Antibody designs against the molybdopterin synthase sulfur carrier subunit

The target was the molybdopterin synthase sulfur carrier subunit: MKTVTIRYFASIREALGTGSESLQTPAATVGALREQLMSRSDAAAQVLAASKAVRMALNQDICDADAVLSNGDEVAFFPPVTGG

The starting antibody Fv, numbered sequentially along each chain, was: VH: EVQLVQSGAEVKKPGESLKISCKGSGYTNGIIEDGWVRQMPGKGLEWMGIIFMGSGVPRYSPSFQGQVTISADKSISTAYLQWSSLKASDTAMYYCARWKLDFDDDEEHFYWGQGTLVTVSS VL: QSVLTQPPSVSGAPGQRVTISCTGSSSNIGADNDVHWYQQLPGTAPKLLIYGDNTRPSGVPDRFSGSKSGTSASLAITGLQSEDEADYYCQSFDDSLDEVVFGGGTKLTVL

Structure prediction before any mutation:
């Protein structure tokens, strides 16, 4: 188990009702974390769906789903920023 | 307040090189994405490309791929747009725009620079 | 040639309501991607007018409003004033092109 900080922006923040949270997770990658979040609610499943253009960042660097999570990491989920 | 300040107007001849800049003020905790937009005389806004300040990796619109170089210097919060060989058709106003995802307030912020007029003529 | 289609011009008299349309496709506005609106006053840089389809940033009067439906978005300006004379641009993101897309711009004339 590791503790990560998660940031949500734009329509994802609006749908989830929060801009951030701290989470203990067994997820090994950013993609696994995304799937875990999708399983928690219908709102998260919709806005984080694999069919959605969702950008991910690990410790303020743009990343893909294979990026490895470590304890204390900060992950951001946002729609394509230049389109909002 | 974050402000984008662009380098001054340029008058150049065809074939000359040029590098213009867009400097943001203040360091931020978050993600910064800087974009470049061309506006030819009397025309609309054209997307040129983007750079993520953290990674320094640019992405170009297909129309501008190979035509310009976008780069950044994170240590001074500055993005650059560069030509190796200007053409008369590069005469335009060039704007930078910044999208910032601020981790301190969990908000997104949008900024425009004042523009850099580039005139390329003999 | 713009991915998003706007009328080249619209006009209205002071106090009237005008709308500016922004028509996209299933790969941009129709994919429920956000629409942003920018105002460009003559001789100035663009400024953000509406973001996230319908949100006004601080300092933008409430007579400006945005909406989105299907593959189209609309900017509405009520109580039209002479200082509203400007070019207006919509902007979104296209999933198929994987890039930012702009409308061609609309010149608003206040008569």
């Amino acid at each position: 188990m590791k503790t990560v900080t998660i940031r949500y922006f734009a329509s994802i923040r609006e749908a989830l009702g929060t801009g951030s949270e701290s989470l203990q997770t067994p997820a090994a990658t950013v993609g696994a974390l995304r799937e875990q979040l999708m399983s928690r609610s219908d709102a998260a499943a919709q806005v984080l769906a694999a069919s959605k253009a969702v950008r991910m960042a690990l410790n303020q660097d743009i990343c893909d789903a294979d990026a490895v999570l470590s304890n204390g990491d900060e992950v951001a989920f946002f729609p394509p920023v230049t389109g909002g | 307040e974050v402000q984008l300040v662009q380098s001054g107007a340029e008058v150049k001849k065809p074939g000359e090189s040029l590098k213009i800049s867009c400097k943001g003020s203040g360091y931020t905790n978050g993600i910064i994405e800087d974009g470049w937009v061309r506006q030819m005389p009397g025309k609309g806004l054209e997307w040129m490309g983007i750079i993520f300040m953290g990674s320094g990796v640019p992405r170009y619109s297909p129309s501008f791929q190979g035509q310009v170089t976008i780069s950044a210097d994170k240590s001074i919060s500055t993005a650059y747009l560069q030509w190796s060989s200007l053409k008369a058709s590069d005469t335009a106003m060039y704007y930078c725009a910044r999208w910032k995802l601020d981790f301190d307030d969990d908000e997104e912020h949008f900024y425009w620079g004042q523009g850099t007029l580039v005139t390329v003529s003999s | 040639q713009s991915v998003l289609t706007q009328p080249p011009s619209v006009s209205g008299a002071p106090g009237q309501r005008v709308t500016i349309s922004c028509t996209g496709s299933s790969s941009n506005i129709g994919a429920d991607n956000d629409v942003h609106w920018y105002q460009q006053l003559p001789g100035t840089a663009p400024k953000l007018l509406i973001y996230g389809d319908n949100t006004r940033p601080s300092g933008v009067p409430d007579r400006f409003s945005g909406s989105k439906s299907g593959t189209s978005a609309s900017l509405a300006i009520t109580g039209l004033q002479s200082e509203d004379e400007a070019d207006y641009y919509c902007q979104s993101f296209d999933d198929s092109l994987d890039e930012v897309v702009f409308g061609g711009g609309t010149k608003l004339t206040v008569l």

All structures and binding outcomes here were computed, not measured.

The first design made the heavy-chain swap E107Y, which appeared to boost predicted binding. In CDR-H3, the glutamate had formed a salt bridge with target R13, and the tyrosine lay against that same arginine. Arginine's flat, charged end often pairs well with an aromatic ring, which may explain the gain. This became the working design.

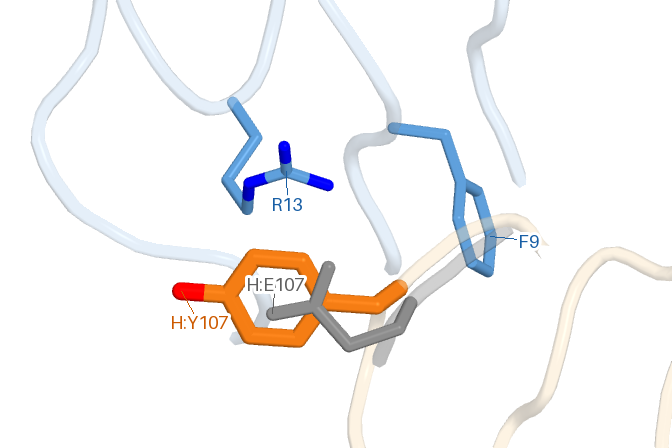
Heavy-chain E107Y is shown with the old side chain in gray, the new one in orange, and target F9 and R13 in blue. In every panel, a dashed line is a polar contact in that particular model; the text follows the consensus of the predictions, so the two can differ.

The heavy-chain G30A variant was predicted to bind about as strongly as the working design. Glycine and alanine at this CDR-H1 position both just grazed target Q60, so the added methyl group apparently found little to do. The swap was not kept.

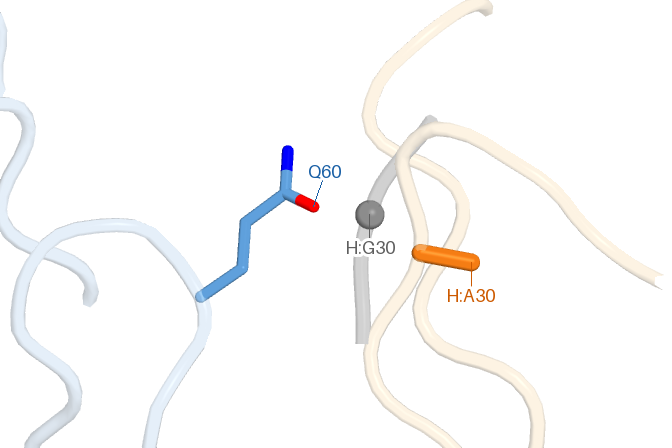
Heavy-chain G30A is shown beside target Q60.

With heavy-chain F52Y, the modelled grip on the target was looser than before. Either ring, in CDR-H2, rested against target I62, so the contacts did not explain the loss. Perhaps the added hydroxyl was poorly accommodated near a hydrophobic side chain. Phenylalanine stayed.

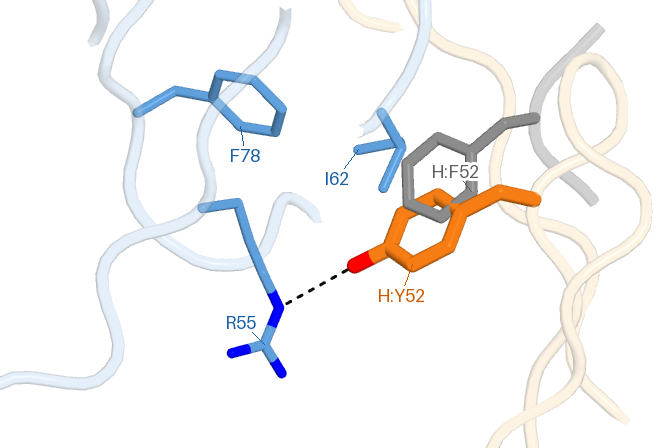
Heavy-chain F52Y is shown with target R55, I62 and F78.

Heavy-chain G30A/S55N with light-chain V100A appeared to strengthen computed binding. Heavy-chain A30 made a backbone hydrogen bond to target Q60, while position 55 in CDR-H2 moved its glancing contact from target D61 to I62. In CDR-L3, the valine had met target T82, whereas the alanine met G83, and light-chain H36 and Q91 gained contacts with target V81. A smaller side chain may have let the target's C-terminal tail settle in, though no swap could be credited alone. All three entered the working design.

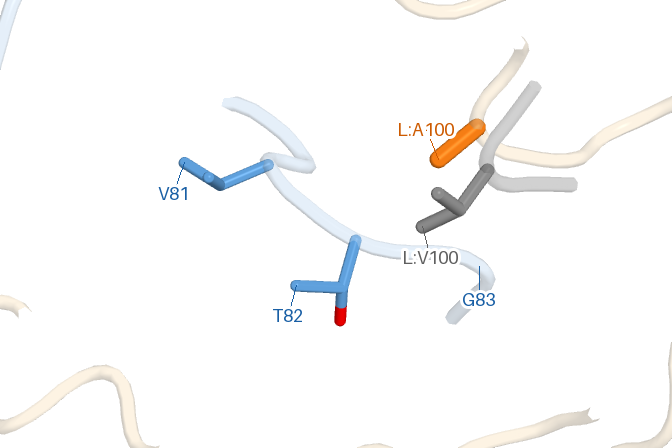
Light-chain V100A is shown with target V81, T82 and G83.

The variant combining heavy-chain N29S/F103N with light-chain D32S was predicted to bind far less strongly. In CDR-H3, the phenylalanine had nestled among target R7, F9, Q60, E74 and A76. The small, polar asparagine kept only the backbone hydrogen bond to target R7. Heavy-chain S29 still bonded to target Q60, and light-chain position 32 remained marginal, so losing the ring seemed the likeliest cause. None was kept.

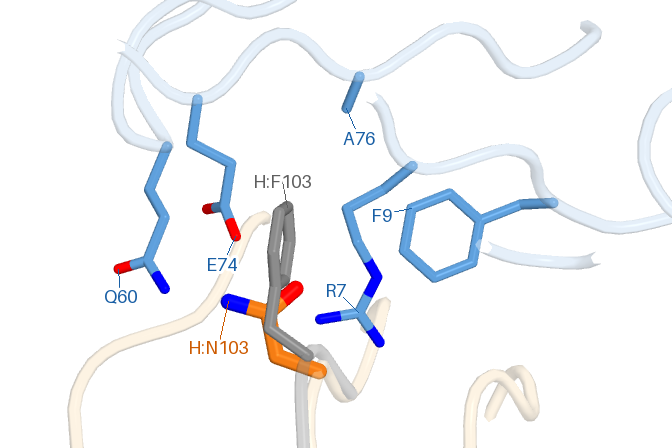
Heavy-chain F103N is shown among target R7, F9, Q60, E74 and A76.

With heavy-chain M53I/Y107E and light-chain A100V, the computed grip was far looser. Heavy-chain position 53 made no lasting contact either way, but position 107 lost its hold on target R13, and the light-chain valine met target T82 instead of G83. Hydrogen bonds to target Q60, T82 and G84 also disappeared. The two reversals may both have contributed, and the working design stood.

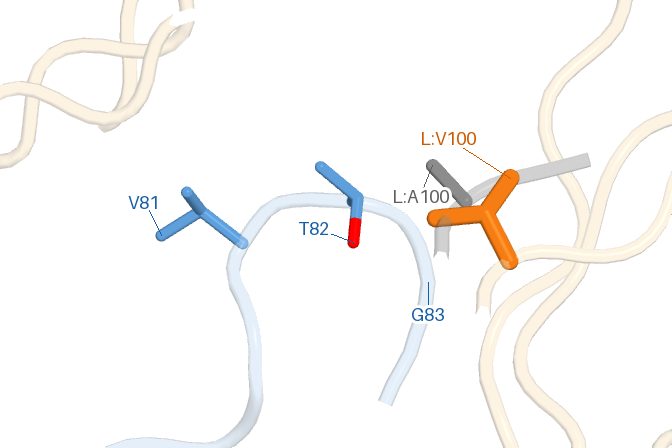
Light-chain A100V is shown with target V81, T82 and G83.

Heavy-chain M53I/N55D with light-chain A100V appeared to compromise predicted binding severely. The aspartate lost a faint contact with target I62, the valine again met T82, and heavy-chain N29 and E33 lost their hydrogen bonds to target Q60 and T82. Because heavy-chain Y107 was intact this time, suspicion fell on extra bulk beside the tail, although both designs also shared heavy-chain M53I. These swaps were dropped.

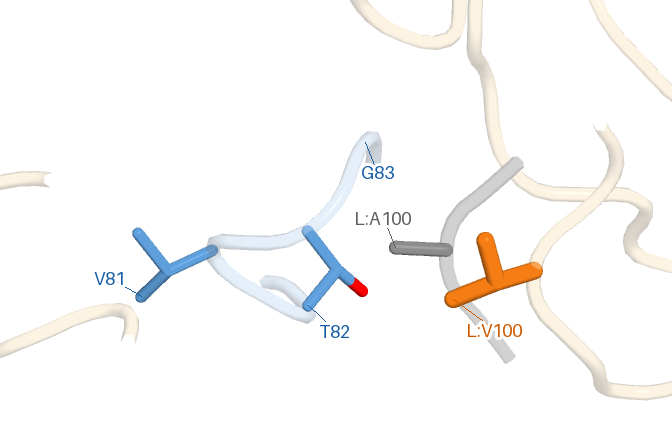
Light-chain A100V is shown beside the target segment V81, T82 and G83.

The variant carrying heavy-chain M53L/L101I and light-chain A100V was expected to bind less strongly. Heavy-chain position 53 stayed out of contact, and isoleucine in CDR-H3 covered target F9 and F78 as leucine had. The valine only brushed target V81 and T82, while heavy-chain contacts with target Q60, G83 and G84 were lost. A poorer fit around the tail was plausible, as was a cost from isoleucine's different branching. Nothing was carried forward.

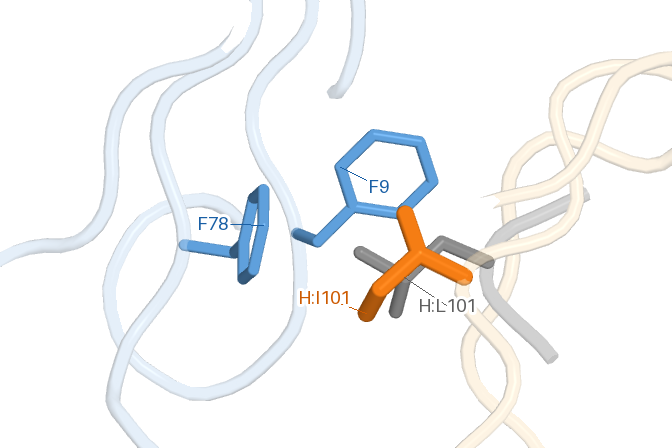
Heavy-chain L101I is shown against target F9 and F78.

With heavy-chain I31N and light-chain D34K/D98I, the predicted grip was much looser. In CDR-L1, lysine traded a hydrogen bond to target S11 for contacts that included a salt bridge with E14. Heavy-chain N31 put a polar group against hydrophobic target I62 and F78, and light-chain I98 removed a negative charge near target R55. The whole antibody shifted, making blame hard to assign. The working design was retained.

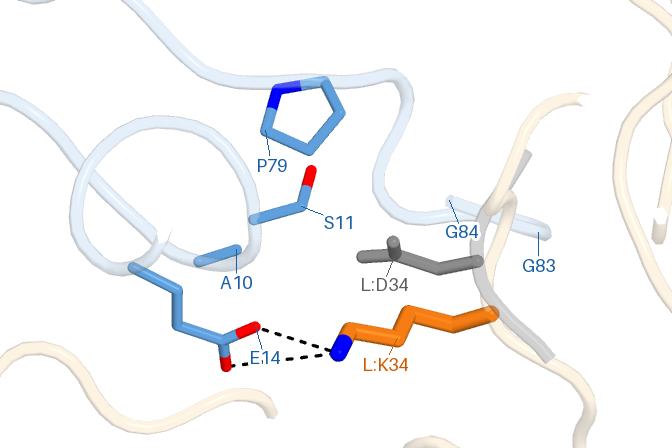
Light-chain D34K is shown with target A10, S11, E14, P79, G83 and G84.

Heavy-chain N29D/E33R with light-chain D98E appeared to weaken modelled binding sharply. In CDR-H1, the arginine hydrogen-bonded to the backbone of target T82 and G84, but the aspartate lost the bond to target Q60. The light-chain glutamate found no stable partner. Heavy-chain W47 and I50 also lost contact with target T82 and G83, suggesting that the long arginine disturbed the tail's seating. All three were discarded.

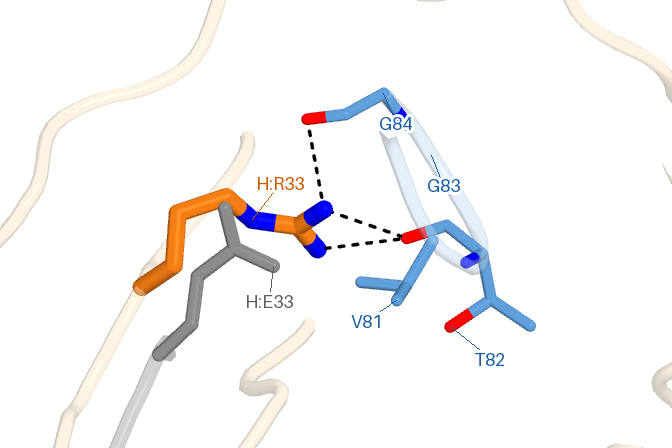
Heavy-chain E33R is shown along target V81, T82, G83 and G84.

The variant with heavy-chain R59T/Y107F and light-chain A31Y was predicted to bind about as strongly as before. Threonine removed a positive charge near target R55 but gave up a hydrogen bond to G84. Phenylalanine lay against target R13 as tyrosine had, and the new CDR-L1 tyrosine added contacts with target S51 and K52. Gains and losses may have cancelled, and the working design did not change.

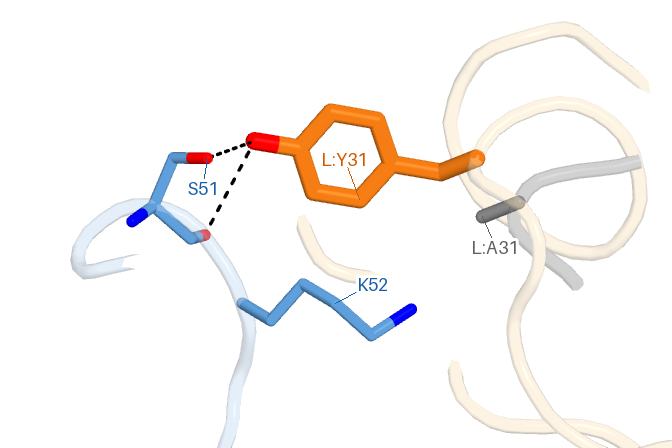
Light-chain A31Y is shown beside target S51 and K52.

With heavy-chain M53L alone, the computed grip was essentially no tighter or looser. Neither side chain at this CDR-H2 position engaged the target, and methionine stayed. This suggested that the earlier loss involving this swap came from its companions.

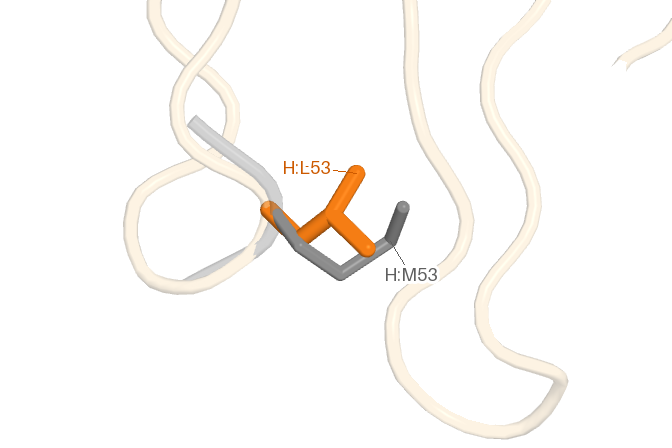
Heavy-chain M53L is shown with no target residue near enough to draw.

Heavy-chain Y107E alone appeared to compromise predicted binding. The ring's contact with target R13 vanished, the glutamate did not recover its original salt bridge, and light-chain D34 lost its hydrogen bond to target S11. This reversal supported a preference for a ring over a complementary charge, and tyrosine stayed.

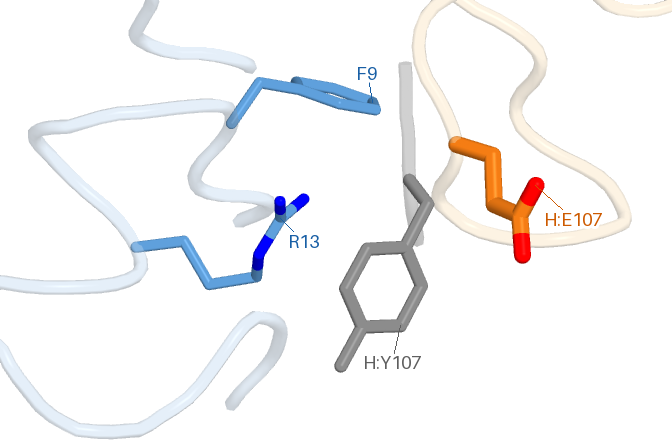
Heavy-chain Y107E is shown with target F9 and R13.

The heavy-chain E33Q/W99L/Y107F variant was predicted to bind more strongly. The glutamate had hydrogen-bonded to target T82, and the CDR-H3 tryptophan had pressed against target F78 and V81. Their replacements only skimmed the tail, while phenylalanine kept the contact with target R13. Other contacts were lost too, so the contacts did not explain the gain. Less bulk and less buried charge may have suited the tail. The three swaps joined the working design together.

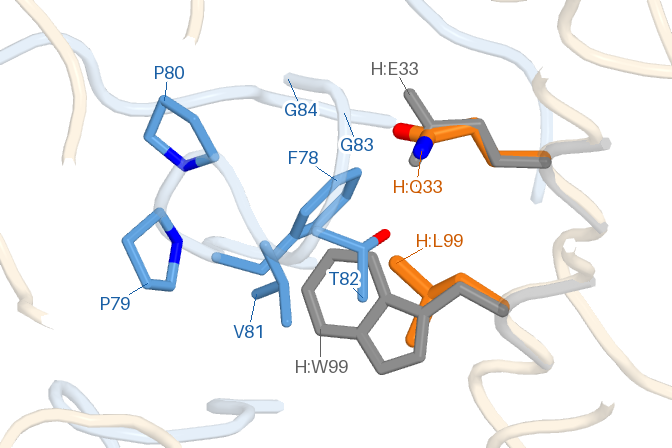
Heavy-chain E33Q/W99L is shown along target F78 through G84.

With heavy-chain N55G/D102G and light-chain D32S, the modelled grip was looser. Heavy-chain G55 no longer reached target I62, while G102 still grazed target F9. The light chain lost hydrogen bonds to target K52 and S11, although its D95 gained a salt bridge with that lysine. The lost bonds, or loops made more flexible by glycine, could have been responsible. None was adopted.

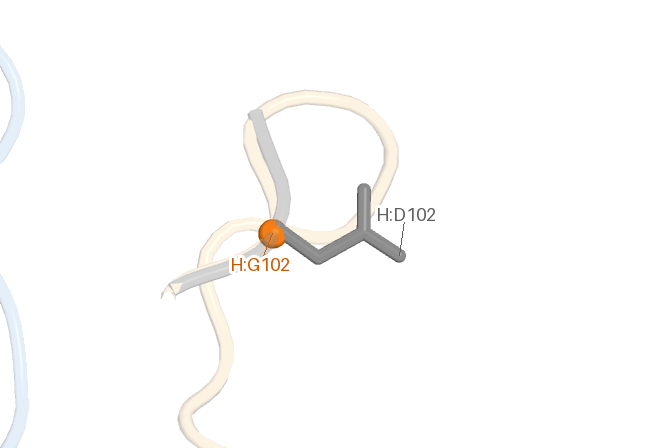
Heavy-chain D102G is shown with no target residue close enough to draw.

Heavy-chain G54N/L101I/F110H appeared to reduce computed binding. The asparagine gained a hydrogen bond to the backbone of target Q60, and isoleucine still met target F9 and F78. In CDR-H3, however, phenylalanine had sat snugly against target V81 and T82, which the more polar histidine hardly reached. That may have been the cost, though isoleucine had now featured in two losses. The working design stood.

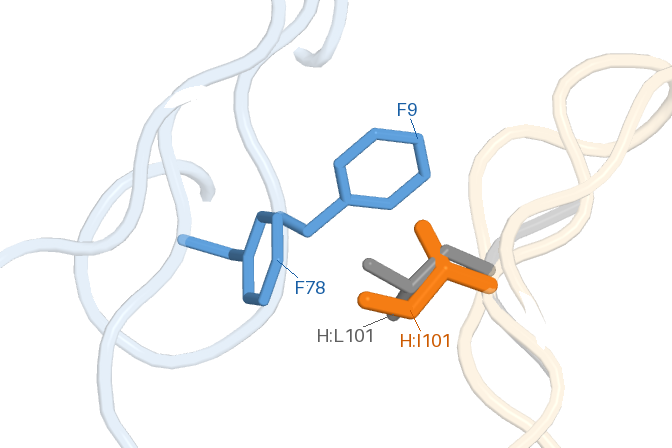
Heavy-chain L101I is shown beside target F9 and F78.

The heavy-chain F107W variant was expected to bind about as strongly as the working design. Tryptophan leaned on target R13 just as phenylalanine had, so the larger ring apparently added nothing. Phenylalanine stayed.

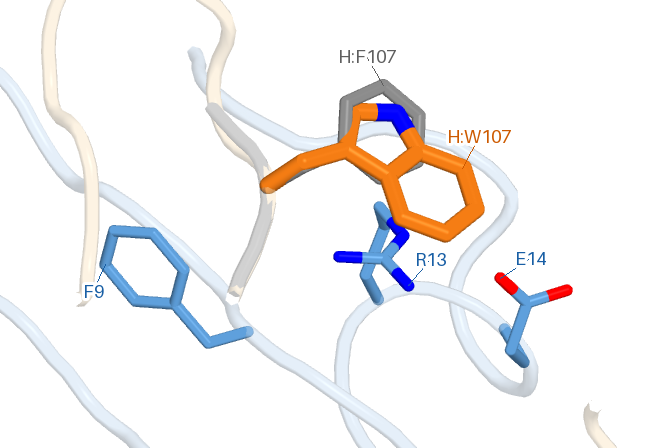
Heavy-chain F107W is shown with target F9, R13 and E14.

The best design overall carried heavy-chain G30A/E33Q/S55N/W99L/E107F and light-chain V100A, and was predicted to bind far better than the start: VH: EVQLVQSGAEVKKPGESLKISCKGSGYTNAIIQDGWVRQMPGKGLEWMGIIFMGNGVPRYSPSFQGQVTISADKSISTAYLQWSSLKASDTAMYYCARLKLDFDDDFEHFYWGQGTLVTVSS VL: QSVLTQPPSVSGAPGQRVTISCTGSSSNIGADNDVHWYQQLPGTAPKLLIYGDNTRPSGVPDRFSGSKSGTSASLAITGLQSEDEADYYCQSFDDSLDEAVFGGGTKLTVL

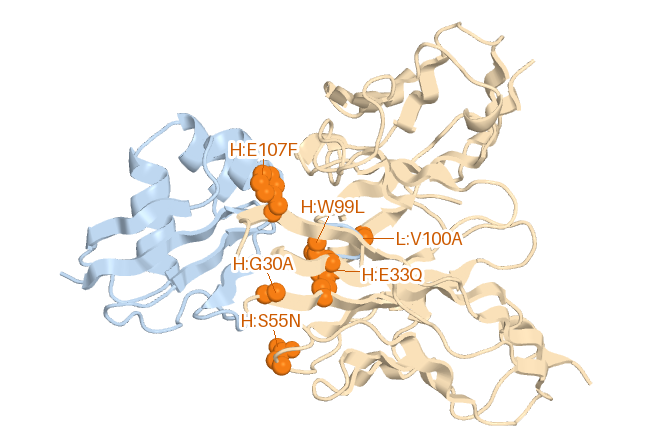
The whole final complex is shown with the target in pale blue, the binder in pale orange, and side chains that differ from the start as orange spheres.

Taken together, the predictions favored an interface built on aromatic and hydrophobic side chains in CDR-H3. Heavy-chain F103 occupied the patch around target R7 and F9, heavy-chain L101 covered target F9 and F78, and heavy-chain F110 met target V81 and T82. The clearest evidence, from single swaps, favored an aromatic ring at heavy-chain 107 against target R13, and phenylalanine over tyrosine at heavy-chain 52. Around this core, heavy-chain D106 and E108, never varied, formed salt bridges with target R7 and R13, while heavy-chain N29 and light-chain D34 hydrogen-bonded to target Q60 and S11.

Less certainly, because those swaps came in groups, the predictions favored room for the target's tail, with alanine at light-chain 100, leucine at heavy-chain 99 and neutral glutamine at heavy-chain 33. They disfavored glutamate at heavy-chain 107, along with combinations that put polar residues at heavy-chain 103 or 110, restored valine at light-chain 100, or brought long, positively charged side chains beside the tail.